# Mutating a minibinder against a Bacillota DUF1934 domain-containing protein

Target, a DUF1934 domain-containing protein from Bacillota: MAKIPIRIHMISNDTVQDFETFGIYDANLGILKYVDCDSSKTHVLLDFHNGTLTRENKDIKFILTFDINKDKILNCKLKEMNQILSFNLKTISLEQQEHLFRVSYEIIVERETISKIYYEINY

Starting minibinder: MDADEVVEYIEEVIDKNFEDLSEKEIQKMEPVVKFFLDNQKKIIKKGKIDLLKLEEYVKFVTKFLEYQKKKEKEK

Predicted structure:
Amino acid sequence: MAKIPIRIHMISNDTVQDFETFGIYDANLGILKYVDCDSSKTHVLLDFHNGTLTRENKDIKFILTFDINKDKILNCKLKEMNQILSFNLKTISLEQQEHLFRVSYEIIVERETISKIYYEINY
Amino acid sequence: MDADEVVEYIEEVIDKNFEDLSEKEIQKMEPVVKFFLDNQKKIIKKGKIDLLKLEEYVKFVTKFLEYQKKKEKEK
């Protein structure tokens, strides 16, 4: 594993987030880990082999599984409430190259798109 | 109570410290948190809440539940 500089660019509906941080990258395992710049210091794990993105802090854990060919279920664990909340995840585009990951996806609740997200990491 | 009222209330108080809220405001939180626990998808849909905003709402609800546990222990 190596500590490397990374750049995150995300567009969620009307909100744009850009920041730079350091991540822990393991090319053999195909994983990148970093800590988000949010107040909860959310731990993010990107698994390039499985096409998953995990966000976890003390309050919530959710795992996004990206598949351009098939809609997936996004499960959000609400830890203090001991509940699991499930959404539909539709992957619109997915591209992985050496040092670049980008994905566009939608979160769907009761057949209505509530979030459109573009997520890009330069690592 | 409906989802619009809950979203509006949560947005009003989400960044406030519980120590800065009046007793009336604290009492008003209980039915709001109960509505959220029973109606998460309705609130998310009505408020058009993305995943990051959901994290903020969950953090708020969690802090309230921890506050209630603390108050129960002090009795």
């Amino acid at each position: 594993m190596a500590k490397i500089p990374i750049r995150i660019h995300m567009i969620s509906n009307d909100t744009v987030q850009d920041f730079e941080t350091f991540g822990i990258y393991d090319a053999n395992l195909g994983i990148l880990k970093y800590v988000d710049c949010d107040s909860s210091k959310t731990h993010v794990l990107l698994d390039f082999h499985n096409g998953t993105l995990t966000r976890e802090n003390k309050d919530i854990k959710f795992i996004l599984t990206f598949d351009i060919n098939k809609d997936k279920i996004l499960n959000c664990k609400l830890k203090e409430m001991n509940q699991i909340l499930s959404f539909n995840l539709k992957t619109i585009s997915l591209e992985q190259q050496e040092h670049l990951f980008r994905v566009s996806y939608e979160i769907i609740v009761e057949r209505e798109t509530i979030s459109k997200i573009y997520y890009e990491i330069n690592y | 109570m409906d989802a619009d009222e809950v979203v509006e209330y949560i947005e009003e108080v989400i960044d406030k410290n519980f120590e800065d809220l009046s007793e009336k405001e604290i009492q008003k939180m209980e039915p709001v948190v109960k509505f959220f626990l029973d109606n998460q998808k309705k609130i998310i849909k009505k408020g058009k809440i993305d995943l990051l905003k959901l994290e903020e709402y969950v953090k708020f609800v969690t802090k309230f539940l921890e506050y209630q546990k603390k108050k129960e222990k002090e009795k």

Every structure and binding outcome here was computed rather than measured.

## K to D at position 41, L to V at position 51

In the starting design, the first reference, K41 on helix 2 lay against target L85 and hydrogen-bonded to the S86 backbone. Binder L51, on helix 3, sat among target F62, L74 and I107. With both mutations applied, binding was predicted to go down. D41 made no steady contact and V51 reached only target F62, so either shortened side chain could have been responsible.

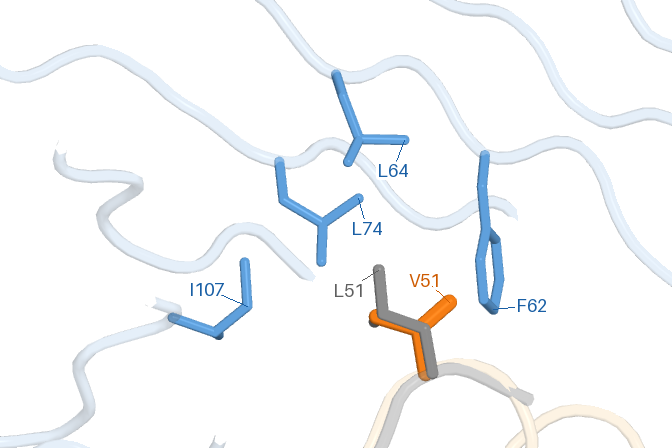
L to V at position 51, old side chain gray and new orange, with target F62, L64, L74 and I107 in blue. The close-ups each come from a single predicted structure, whose polar contacts are dashed; a bond that most other predictions lack is treated as absent in the text.

## L to E at position 37, E to R at position 66

Binder L37 rested on target M81, while E66 paired with target K58 but sat near the like-charged E80. For this mutant the predicted verdict was favorable, and it became the reference. E37 kept the M81 contact and added a backbone hydrogen bond to target Q83. R66 formed salt bridges with target D59 and E80, plausibly outweighing repulsion from K58, though neither mutation was tested alone.

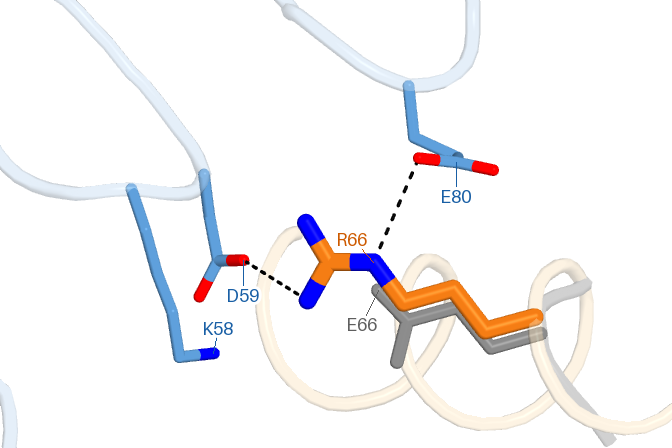
E to R at position 66, with target K58, D59 and E80.

## E to P at position 55

Binder E55 formed a salt bridge with target R55 and leaned on F62, close to the acidic D38. The computed effect of proline was strongly unfavorable. P55 touched target I60 and F62, but the salt bridge vanished, as did contacts at binder positions 36, 37 and 51. Lacking an amide hydrogen, proline probably disturbed helix 3.

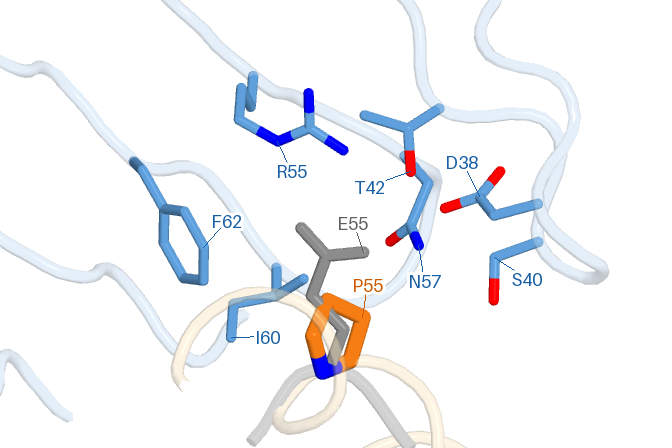
E to P at position 55, with target D38, R55, I60 and F62.

## F to L at position 36, E to T at position 55

Binder F36 lay against target M81, and E55 paired with target R55. The mutant's predicted interface was far worse than that of the reference. It could not be placed reliably on the target, leaving no contacts to show whether the lost ring or the lost charge mattered more.

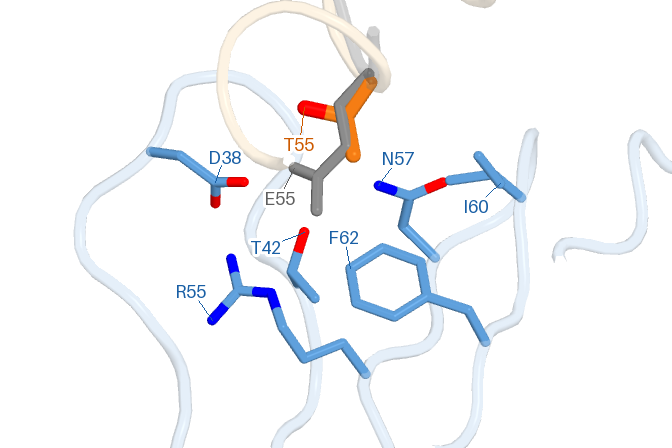
E to T at position 55, with target D38, R55, I60 and F62.

## E to R at position 37, R to I at position 66

Binder E37 contacted target M81 and Q83, while R66 bridged target D59 and E80. Once these mutations were made, predicted binding fell. R37 kept both contacts, whereas I66 only grazed target E80. The missing salt bridges seemed the likelier cause, although binder K41 and K45 also lost contacts.

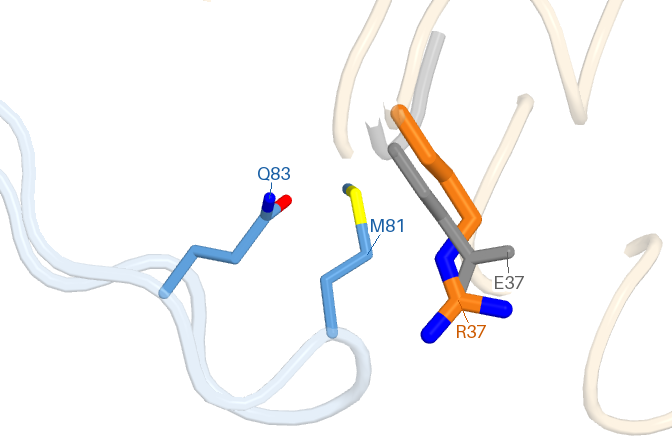
E to R at position 37, with target M81 and Q83.

## K to R at position 41, K to V at position 48

Binder K41 met target L85 and the S86 backbone, and K48, in the binder's loop, paired with target E112. The modelled verdict on the pair was unfavorable. R41 kept the hydrogen bond and settled on target F87, but V48 merely brushed target I114. The cost may have come from the lost salt bridge, or from binder L54 leaving F87.

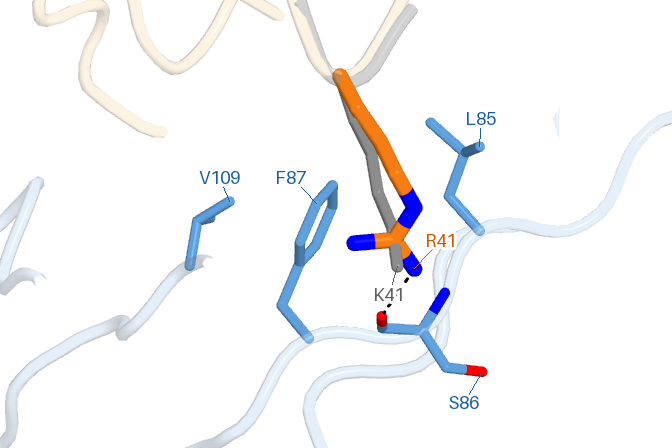
K to R at position 41, with target L85, S86, F87 and V109.

## L to Y at position 52, T to K at position 62

On helix 3, L52 touched target M10, and T62 sat against target D59 and E80. The predicted effect was strongly unfavorable for binding. No dependable bound arrangement emerged. Lysine might seem suited to two acidic neighbours, but either of the larger side chains could have crowded the interface.

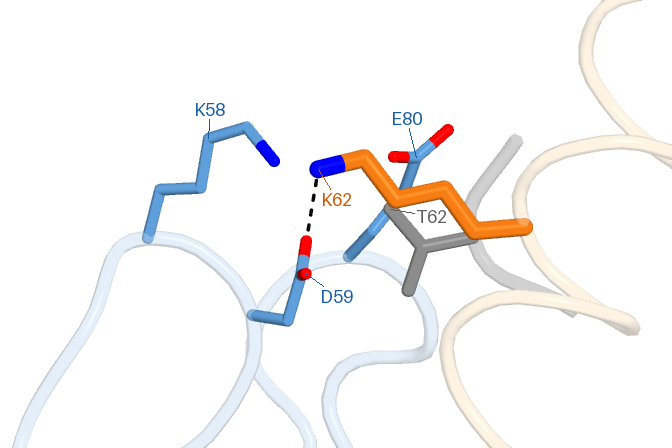
T to K at position 62, with target K58, D59 and E80.

## D to L at position 50, T to R at position 62

The binder's loop residue D50 hydrogen-bonded to target S12, and T62 lay against target D59 and E80. The computed interface came out far worse than the reference's. Placement was again uncertain. A second long, basic residue at position 62 suggested limited room there, although removing the loop's hydrogen bond could also have hurt.

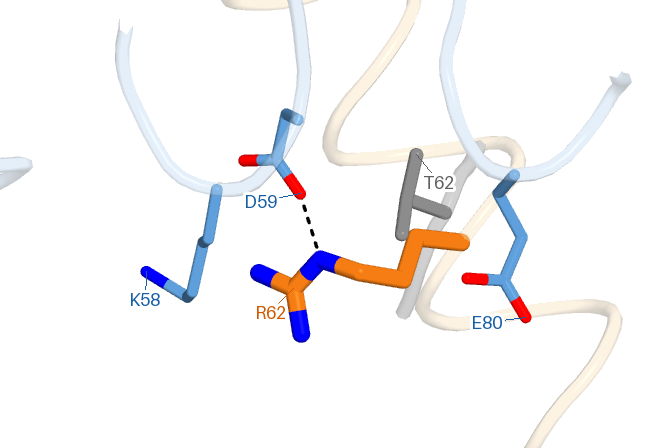
T to R at position 62, with target K58, D59 and E80.

## L to F at position 65

Binder L65, late in helix 3, rested on target E80. With phenylalanine in its place, binding was predicted to drop sharply. F65 reached both target E80 and M81, but binder K41 lost target L85 and binder V58 lost target D59. Accommodating the rigid ring may have shifted the binder.

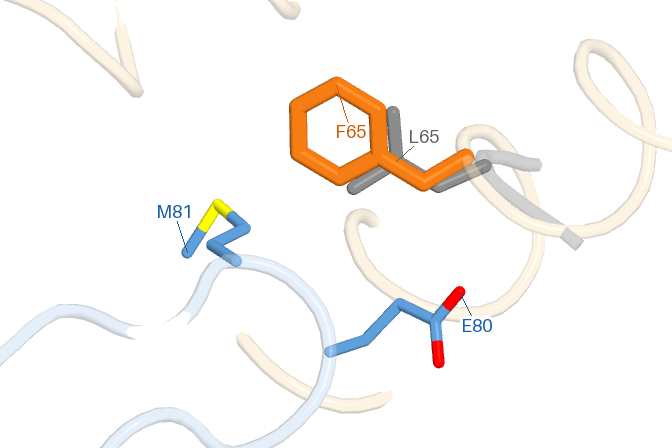
L to F at position 65, with target E80 and M81.

## L to N at position 52

Binder L52 had a single partner, target M10. The predicted verdict on asparagine was favorable, and this mutant became the reference. N52 hydrogen-bonded to target S12, binder D50 to target N13, and the binder L51 backbone to target S115, while binder I44 gained target I114. This polar network apparently outweighed contacts lost by binder K41 and K45.

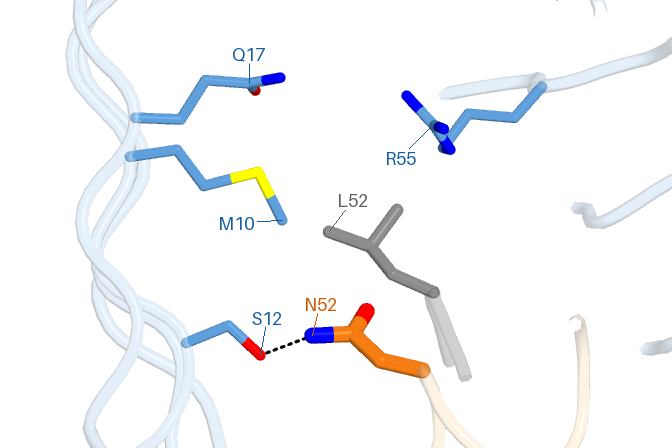
L to N at position 52, with target M10, S12, Q17 and R55.

## T to P at position 62

Binder T62 faced target D59 and E80 from within helix 3. The modelled effect of this mutation was severely unfavorable. There was no trustworthy complex to inspect, but a mid-helix proline probably distorted the segment that carried much of the interface.

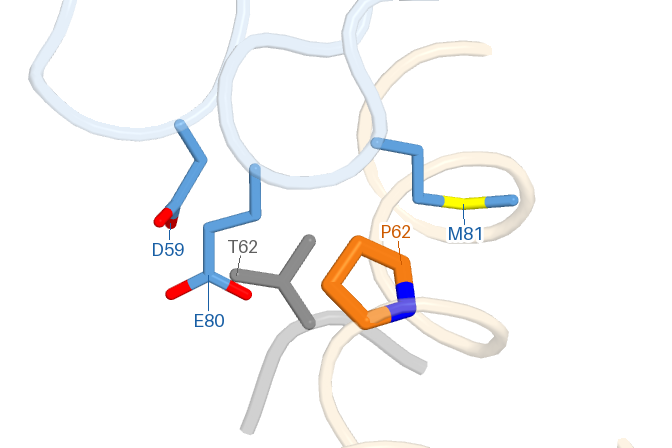
T to P at position 62, with target D59, E80 and M81.

## E to D at position 37, K to F at position 41

Binder E37 touched target M81 and Q83, while K41 bonded to the target's S86 backbone and lay along F87 and V109. The predicted interface fell far below that of the reference. D37 kept the backbone bond to Q83 but lost M81, and F41 kept the packing but lost the bond to S86. Either loss could have contributed.

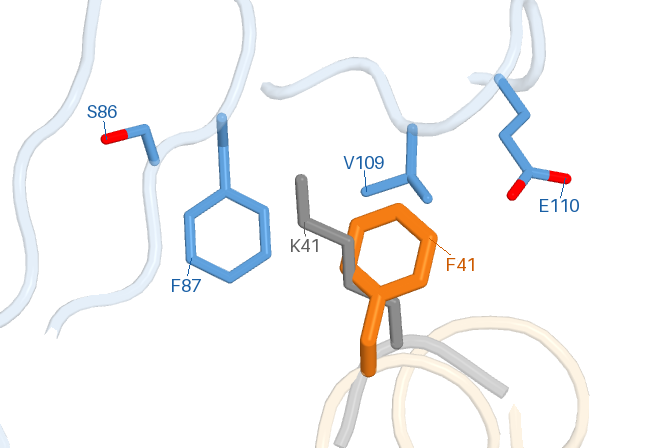
K to F at position 41, with target S86, F87, V109 and E110.

## I to K at position 14, L to M at position 65

Binder I14, on helix 1, had no lasting target contact, and L65 touched target E80. With both replaced, binding was expected to stay about flat, and the reference was retained. K14 found no partner, while M65 added target M81. Phenylalanine had reached the same residues, so methionine's flexibility may explain why it was tolerated.

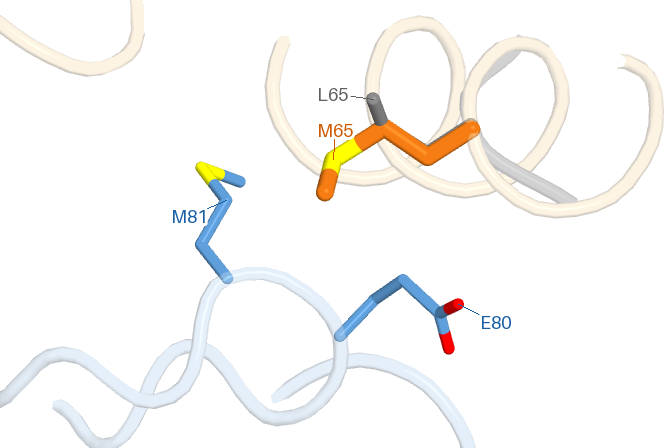
L to M at position 65, with target E80 and M81.

## F to L at position 36, E to I at position 55

Binder F36 rested on target M81, while E55 now hydrogen-bonded to target N57 and lay over I60 and F62. The computed verdict was strongly unfavorable. The mutant found no convincing position on the target. Like threonine, isoleucine is beta-branched, which can strain helix packing, but both mutants also carried L36, so the cause remained unresolved.

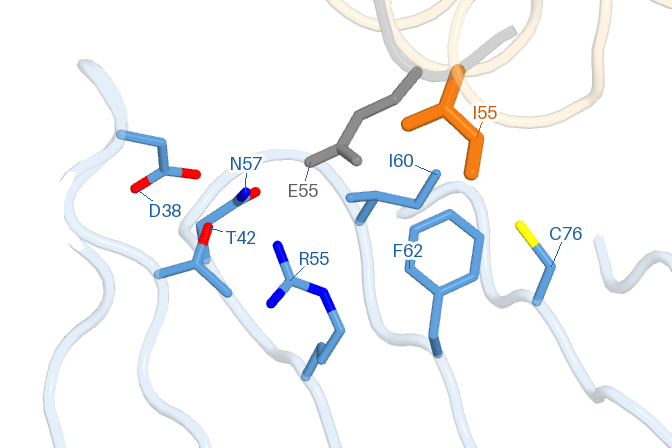
E to I at position 55, laid onto the earlier design's pose, with target R55, N57, I60 and F62.

## I to V at position 44, R to K at position 66

Binder I44 touched target F87 and I114, and R66 engaged target D59, E80 and the K58 backbone. The predicted effect was roughly neutral, so the reference stood. V44 kept only I114, and K66 lay against E80 without salt bridges. The contacts did not explain why these losses cost so little.

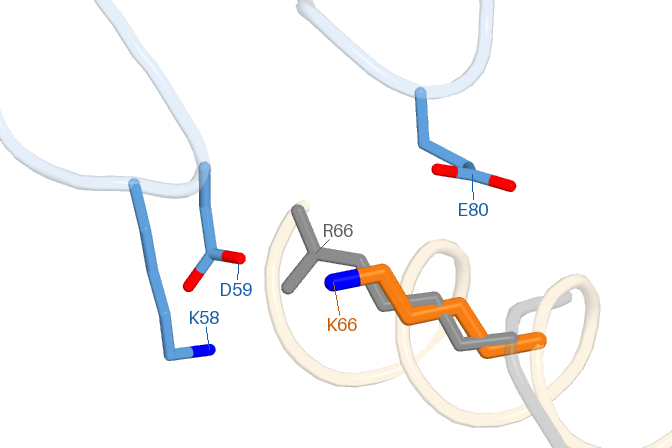
R to K at position 66, with target K58, D59 and E80.

## Q to I at position 40, T to S at position 62

Binder Q40 lay on target L78 and L85 and hydrogen-bonded to Q83, while T62 met target D59 and E80. The predicted interface was better than that of the reference, and both mutations were carried forward. I40 touched only L85, S62 kept both neighbours, and binder V58 gained target M81. A nonpolar residue at 40 or a smaller one at 62 may have improved the seating.

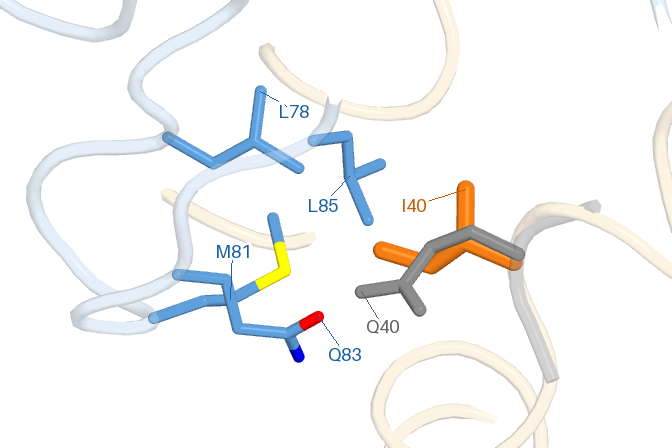
Q to I at position 40, with target L78, M81, Q83 and L85.

## V to L at position 13, I to A at position 40

Binder V13, on helix 1, had no steady target partner, whereas I40 rested on target L85. When both were changed, predicted binding dropped steeply. The complex could not be modelled with confidence. Alanine probably left a gap beside L85, although L13 might have disturbed the binder's own fold.

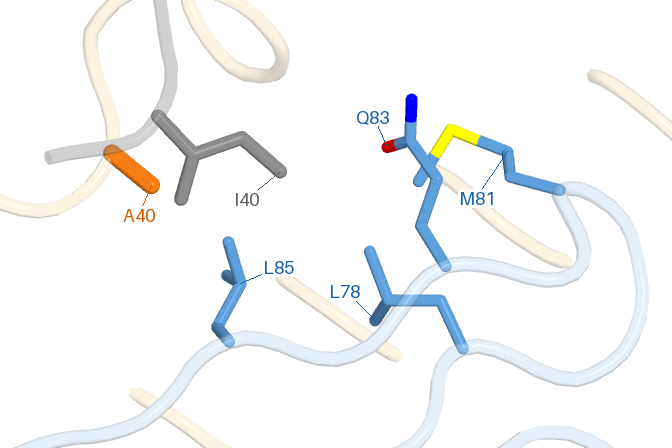
I to A at position 40, with target L78, M81, Q83 and L85.

## K to H at position 45, K to I at position 59

Binder K45 formed a salt bridge with target E110, and K59 hydrogen-bonded to target S39. The predicted verdict here was about neutral, and neither mutation was kept. H45 touched target V109 and E110 and hydrogen-bonded to E112, while I59 only skimmed the target. Gains and losses may have cancelled.

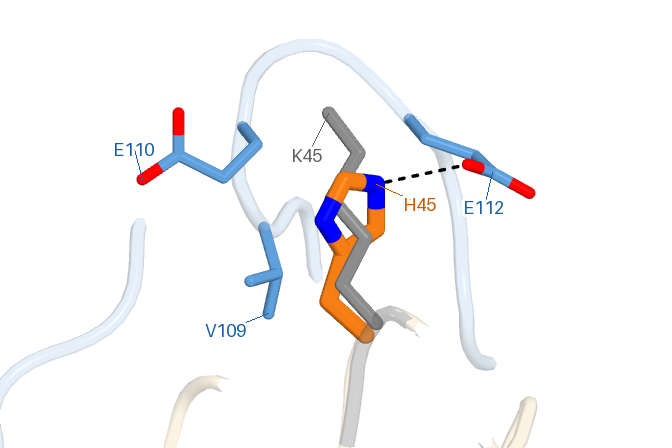
K to H at position 45, with target V109, E110 and E112.

## I to F at position 40, D to S at position 50

Binder I40 contacted target L85, and D50 hydrogen-bonded to target N13. The computed effect was unfavorable for binding. F40 added target L78, but S50 lost the hydrogen bond, and binder I44, L51 and L54 each gave up hydrophobic packing. Either the ring's bulk or a loosened loop could have been responsible.

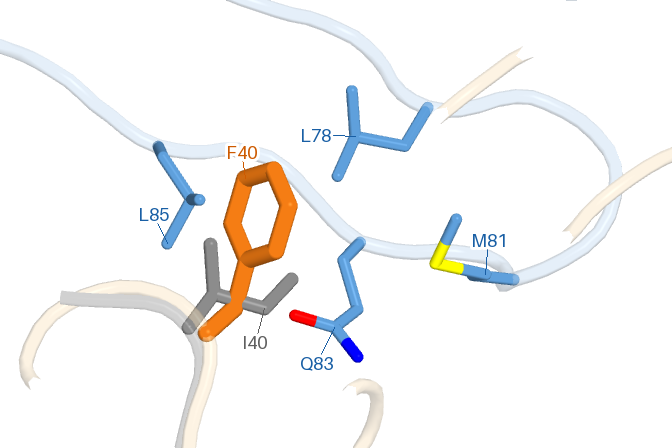
I to F at position 40, with target L78, M81, Q83 and L85.

## The mutations carried forward

The best design combined L to E at position 37, Q to I at 40, L to N at 52, T to S at 62 and E to R at 66. Its interface was confidently modelled and predicted to be far better than that of the start.

Final minibinder: MDADEVVEYIEEVIDKNFEDLSEKEIQKMEPVVKFFEDNIKKIIKKGKIDLNKLEEYVKFVSKFLRYQKKKEKEK

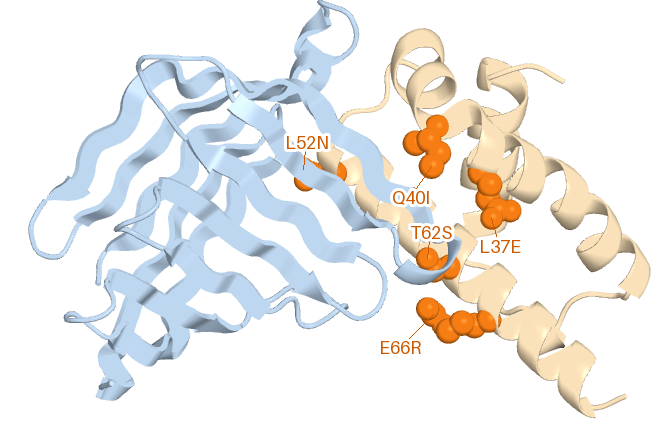
The final complex, target pale blue and binder pale orange, with side chains that differ from the start as orange spheres.

The predictions favored a hydrophobic centre on binder helices 2 and 3: I40 on target L85, I44 and L54 on target F87, L51 on target F62 and L74, and F36, V58 and V61 around target M81. Around it they favored hydrogen-bonding side chains, with binder K41 reaching the target's S86 backbone, and D50 and N52 meeting target N13 and S12. Binder E55, opposite target R55, was best left alone. Near target D59 and E80, the preferred binder had a small residue at 62, leucine or methionine at 65, and a positive charge at 66.

The predictions disfavored proline within helix 3 and phenylalanine at binder position 65. Less certainly, because the mutations came in pairs, they also argued against long basic residues at 62, alanine or phenylalanine at 40, shortening L51, and replacing F36, K41 or D50.